# Varying an antibody against an archaeal MJ1316 domain

Let's begin with an arginine. It sits on a helix near the start of our target, the MJ1316 RNA cyclic group end recognition domain-containing protein from Euryarchaeota, and both chains of an antibody Fv converge on it.

Here is the target: MRTSHRLLLRFYHDPGYDFSRIEVEYADRGAPGDRSTVHGDRVVALDAQYLEVDAGTHVACIPYHRVRRILYDGEIVWERDWP

And here is the starting antibody: VH: QVQLVQSGAEVKKPGASVKVSCKASGYTFTSSWINWVRQAPGQGLEWMGEILIGFDLAYYDEKFQGRVTMTRDTSISTAYMELSRLRSDDTAVYYCARIDFSEGEGMDYWGQGTTVTVSS VL: DIQMTQSPSFLSASVGDRVTITCRASQSVTNFLAWYQQKPEKAPKRLIYKASTLQSGVPSRFSGSGSGTEFTLTISSLQPEDFATYYCQQTLYVPLTFGQGTKLEIK

Every structure and binding effect we discuss is computed rather than measured, so any of them may be mistaken. Numbering runs sequentially along each chain, without an antibody numbering scheme.

Our arginine is target R6, which forms a salt bridge with heavy-chain E50. One helical turn along, target R10 pairs with heavy-chain E105. Nearby, target L7, L9 and W78 offer hydrophobic surface. Each trial mutates the current lead, the best design so far, and is compared with it.

## Trial 1: heavy-chain E105D and light-chain V94Y

Heavy-chain E105D with light-chain V94Y is predicted to be beneficial. In CDR-H3, the shorter acid keeps the salt bridge to target R10. In CDR-L3, valine touches only target T3, whereas tyrosine also reaches M1 and R6. Heavy-chain F101 also gains target R6 and L9 while leaving H13. Broader packing may explain the gain, though we cannot credit either mutation alone. Both carry forward.

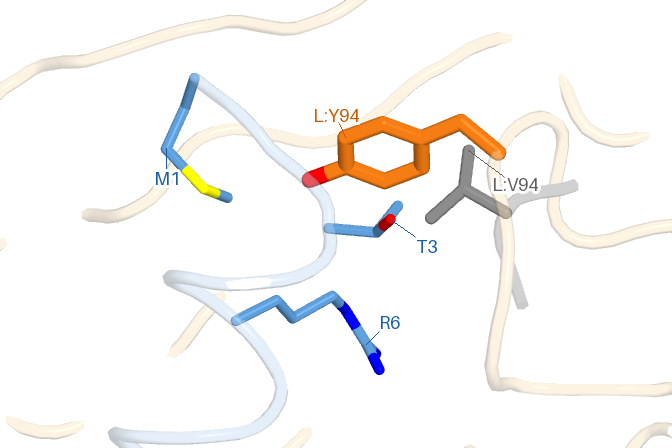
Light-chain V94Y, with the old side chain gray, the new one orange, and target M1, T3 and R6 blue. In every panel, a dashed line is a polar contact in that particular model; the discussion ignores those that don't recur across predictions.

## Trial 2: light-chain Y93N and L96K

Light-chain Y93N and L96K together are expected to hurt badly. In the current lead's CDR-L3, Y93 rests against target W78 and hydrogen-bonds to the E79 backbone, while light-chain L96 lies against target R6. The variant cannot be placed reliably. Losing an aromatic ring and putting lysine beside arginine are both plausible causes.

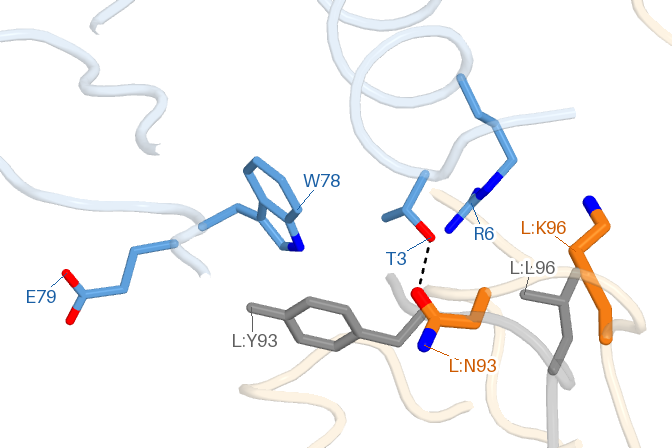
Light-chain Y93N and L96K with target T3, R6, W78 and E79.

## Trial 3: heavy-chain W33L

On its own, heavy-chain W33L is expected to help. This CDR-H1 tryptophan contacts target M1 and R6, and leucine keeps only R6. The contacts don't explain the gain, although a smaller hydrophobic group might fit more comfortably beside the arginine. Leucine joins the current lead.

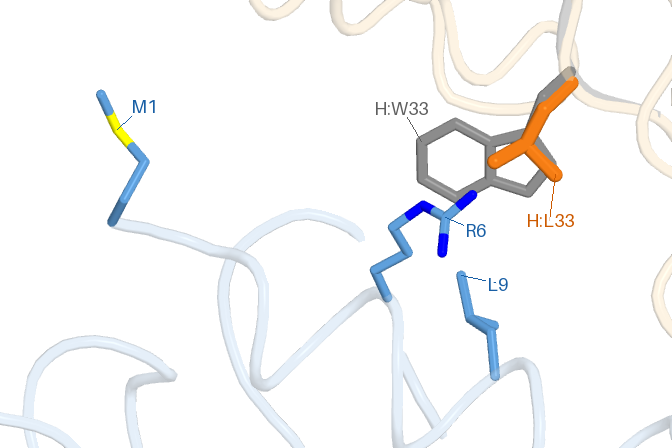
Heavy-chain W33L beside target M1, R6 and L9.

## Trial 4: heavy-chain F55T and F101D

Next come heavy-chain F55T and F101D, predicted to be strongly deleterious. F55 in CDR-H2 covers target H5, L9, D47 and A48, while F101 in CDR-H3 lies along target R6, L9 and R10. With both rings gone, no dependable binding arrangement emerges, perhaps because small polar groups cannot cover the target's L9.

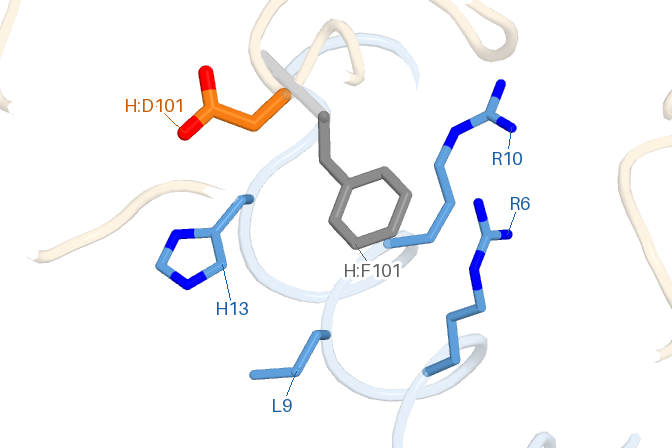
Heavy-chain F101D, overlaid on the earlier pose, with target R6, L9, R10 and H13.

## Trial 5: heavy-chain L33V and G104N

Combining heavy-chain L33V with G104N is expected to hurt. Leucine reaches target R6, but the shorter valine makes no lasting contact. In CDR-H3, glycine grazes target D14, and asparagine finds no steady partner. Valine may be too short, although either mutation could be responsible.

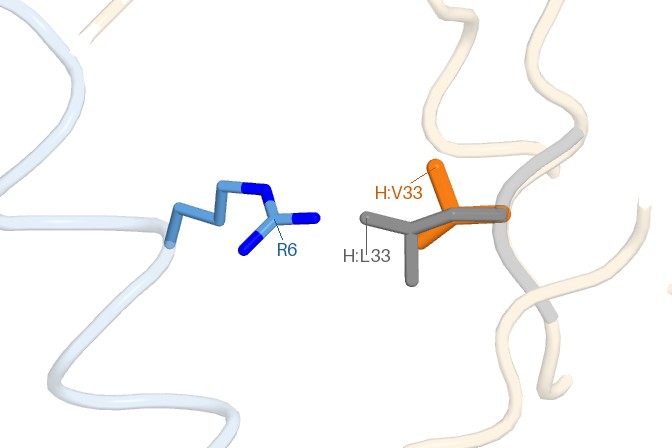
Heavy-chain L33V near target R6.

## Trial 6: heavy-chain F55Y and light-chain Y94N

Heavy-chain F55Y plus light-chain Y94N is predicted to be neutral. The new tyrosine retains phenylalanine's contacts and adds a hydrogen bond to the backbone of target L46. The asparagine trades packing against target T3 and R6 for a hydrogen bond to R6. These effects may cancel, or each may be small. We keep the current lead.

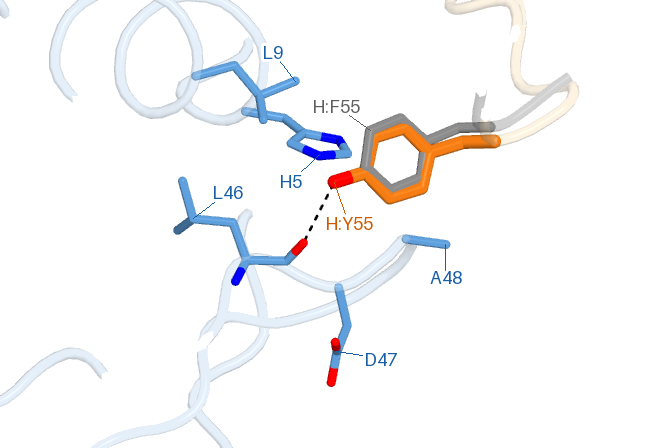
Heavy-chain F55Y among target H5, L9, L46, D47 and A48.

## Trial 7: heavy-chain G104L and light-chain Y93W

The pairing of heavy-chain G104L and light-chain Y93W is predicted to be deleterious. Leucine gains target L9 and R10, and its backbone hydrogen-bonds to R10. Tryptophan stays against target W78 but lacks tyrosine's bond to E79. That loss, or strain from replacing a flexible glycine, may outweigh the added packing.

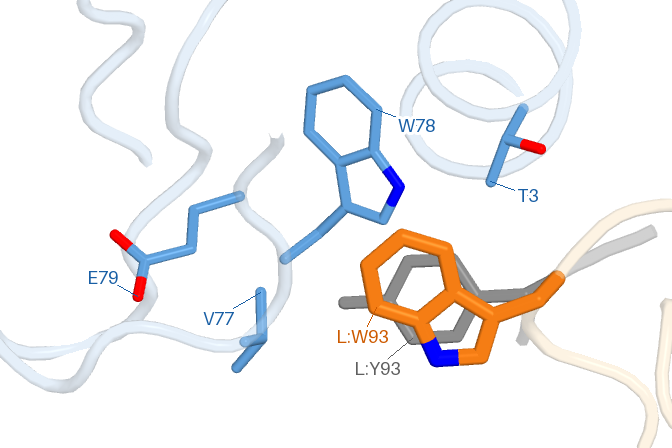
Light-chain Y93W with target T3, V77, W78 and E79.

## Trial 8: heavy-chain L33K

Heavy-chain L33K is expected to hurt severely. Leucine offers target R6 an uncharged surface, and with lysine the antibody has no convincing placement. Here we can blame a single mutation, and repulsion between positive charges is the likely reason.

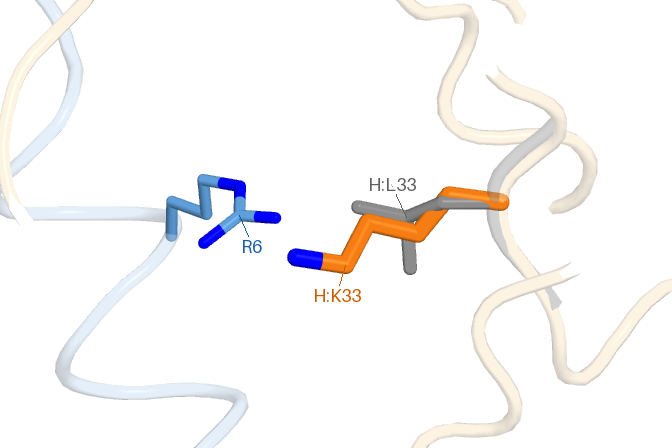
Heavy-chain L33K, superimposed on the earlier pose, beside target R6.

## Trial 9: heavy-chain F101L

What about heavy-chain F101L? It is predicted to be deleterious. Leucine still meets target L9 and R10 but loses R6, and heavy-chain L57 slips off target A48. A flat ring seems to span this face of the helix better than a smaller, branched side chain.

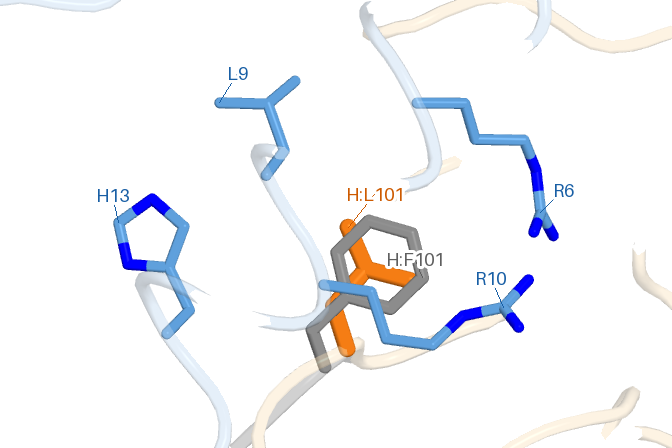
Heavy-chain F101L with target R6, L9, R10 and H13.

## Trial 10: heavy-chain L57Y

Heavy-chain L57Y is expected neither to help nor to hurt. This CDR-H2 position exchanges contact with target A48 for contact with R2, apparently an even trade. Leucine stays.

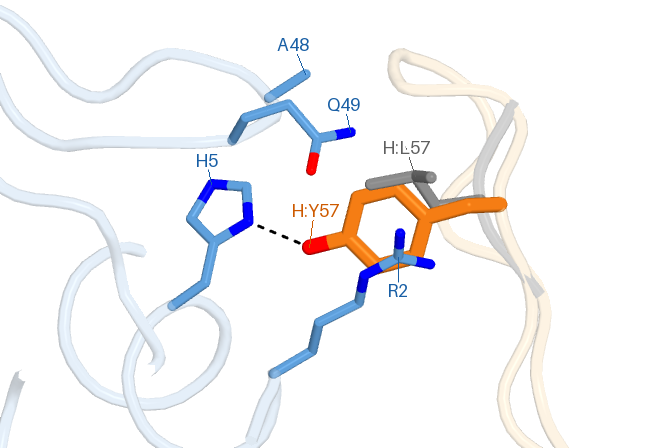
Heavy-chain L57Y near target R2, H5, A48 and Q49.

## Trial 11: heavy-chain E50W and S102N

Together, heavy-chain E50W and S102N are predicted to be highly deleterious. E50 in CDR-H2 supplies the salt bridge to target R6, whereas S102 in CDR-H3 only brushes target H13, D14 and P15. The variant yields no trustworthy complex. We might suspect the lost salt bridge, but this pair cannot settle it.

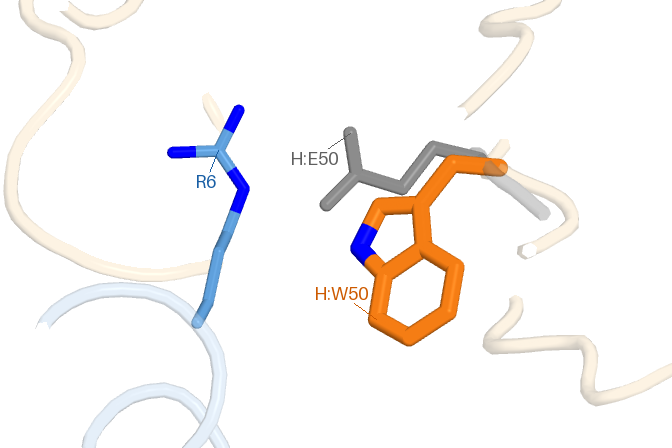
Heavy-chain E50W, laid onto the earlier pose, with target R6.

## Trial 12: heavy-chain E50W

Now take heavy-chain E50W alone, which is also expected to hurt greatly. Again the antibody's position is unresolved, so this mutation suffices without S102N. Tryptophan cannot balance the charge of target R6 as glutamate does, and its bulk may crowd the site.

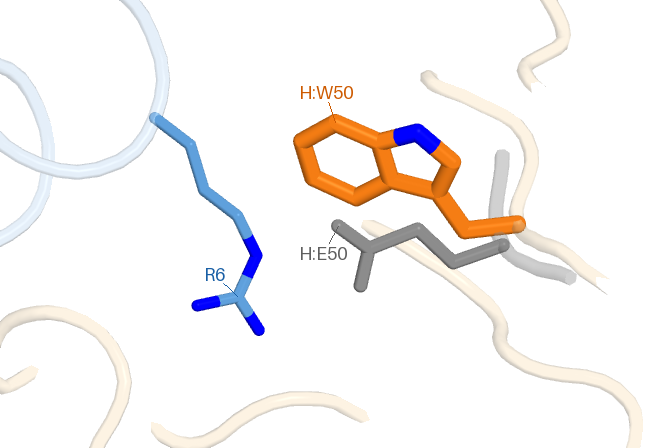
The single heavy-chain E50W mutation beside target R6, overlaid on the earlier pose.

## Trial 13: heavy-chain L57Q and light-chain T91W

Heavy-chain L57Q with light-chain T91W is predicted to be deleterious. Where leucine rests on target A48, glutamine merely skims H5, A48 and Q49. In CDR-L3, position 91 bonds to target R6 through its own backbone, and tryptophan preserves that hydrogen bond. Looser packing or the added bulk could account for the decline.

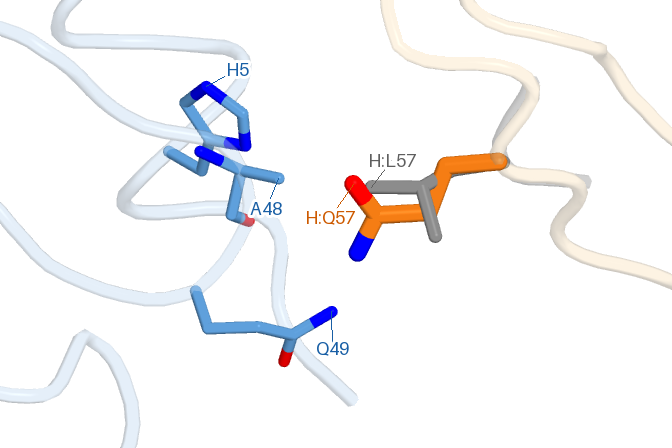
Heavy-chain L57Q with target H5, A48 and Q49.

## Trial 14: heavy-chain F101R and G104D

Introducing heavy-chain F101R and G104D is expected to hurt a great deal. Phenylalanine's packing against target R6, L9 and R10, and glycine's faint contact with D14, give way to an uncertain arrangement. Like charges may be the problem, since the new arginine would face the target's arginines and the new aspartate would approach its D14.

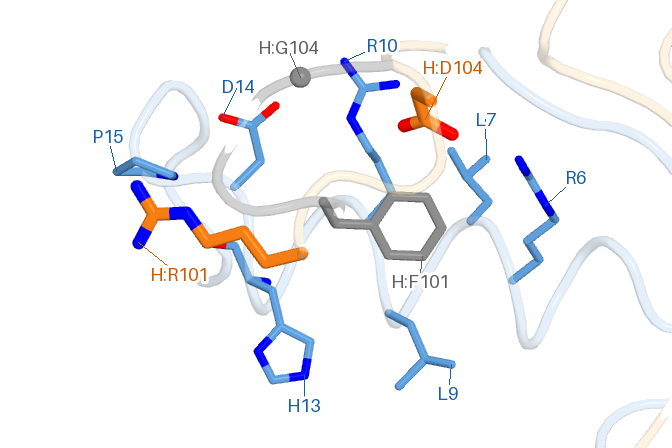
Heavy-chain F101R and G104D, placed on the earlier pose, with target residues including R6, L9, R10 and D14.

## Trial 15: heavy-chain F55W and light-chain Y93E

Heavy-chain F55W alongside light-chain Y93E is predicted to be beneficial. Tryptophan meets the same target patch of H5, L9, D47 and A48, perhaps covering it more fully. Glutamate gives up the bond to target E79 but stays against W78, hydrogen-bonds to it and reaches T3. Next door, light-chain Y94 gains target R2 and a backbone hydrogen bond to T3, while heavy-chain L33 loses target R6. We cannot divide the credit, and both mutations enter the current lead.

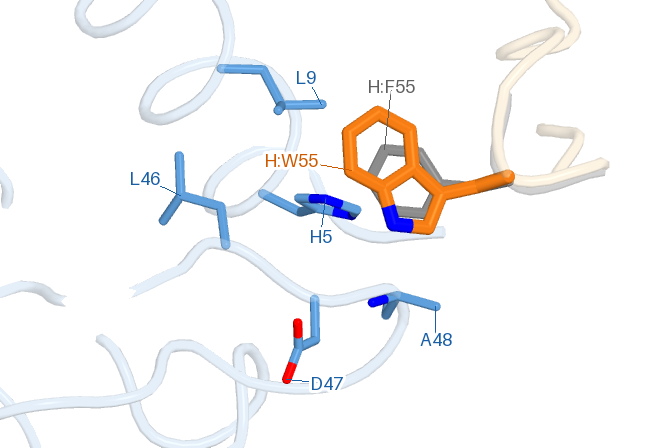
Heavy-chain F55W among target H5, L9, L46, D47 and A48.

## Trial 16: heavy-chain F101I

Heavy-chain F101I is predicted to be strongly deleterious. Like leucine earlier, isoleucine keeps target L9 and R10 and loses R6. The contacts don't explain the larger penalty, though branching close to the backbone might suit this loop poorly.

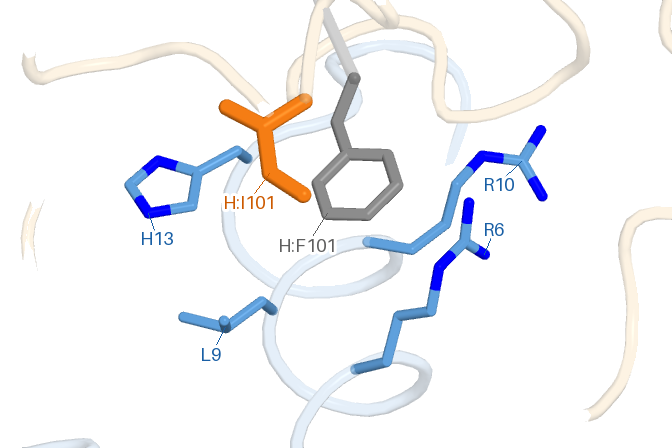
Heavy-chain F101I with target R6, L9, R10 and H13.

## Trial 17: heavy-chain L57R and G104K

Heavy-chain L57R and G104K are expected to hurt severely as a pair. Beforehand, leucine sits against target A48 and glycine lies just within reach of target R10. Afterward, no reliable complex is modelled. Added positive charge plausibly conflicts with this arginine-rich surface, so the current lead stands.

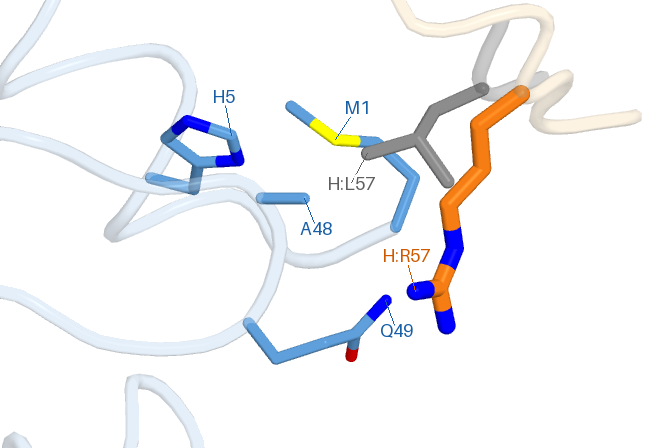
Heavy-chain L57R, superimposed on the earlier pose, with target M1, H5, A48 and Q49.

## What this target wants from a binder

The best design overall comes from trial 15 and is predicted to be far better than the start. It carries heavy-chain W33L, F55W and E105D, with light-chain Y93E and V94Y.

Here is its sequence: VH: QVQLVQSGAEVKKPGASVKVSCKASGYTFTSSLINWVRQAPGQGLEWMGEILIGWDLAYYDEKFQGRVTMTRDTSISTAYMELSRLRSDDTAVYYCARIDFSEGDGMDYWGQGTTVTVSS VL: DIQMTQSPSFLSASVGDRVTITCRASQSVTNFLAWYQQKPEKAPKRLIYKASTLQSGVPSRFSGSGSGTEFTLTISSLQPEDFATYYCQQTLEYPLTFGQGTKLEIK

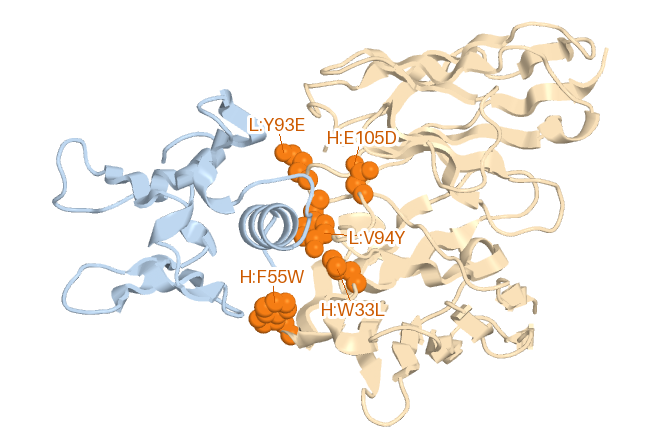
The whole final complex, with the target pale blue, the antibody pale orange, and side chains that differ from the start as orange spheres.

So what should we take home? The predictions favor complementary charges, with heavy-chain E50 facing target R6, an acid at heavy-chain 105 facing target R10, and light-chain K50 facing target D14. Of these, only E50 is tested by removing the charge.

Around those pairs, they favor aromatic packing. That means phenylalanine at heavy-chain 101 along the helix, a ring at heavy-chain 55 over target L9 and A48, and a medium-sized leucine at heavy-chain 33. In the best design, light-chain Y94 covers the target's first residues, light-chain E93 bonds to target W78, and the unvaried light-chain F32 meets target L7, F11 and Y17.

The predictions argue against swapping heavy-chain F101 for an aliphatic residue, replacing heavy-chain E50 with neutral bulk, or adding positive charge near the target's arginines. Glycine remains the cautious choice at heavy-chain 104, although every replacement there comes with a second mutation.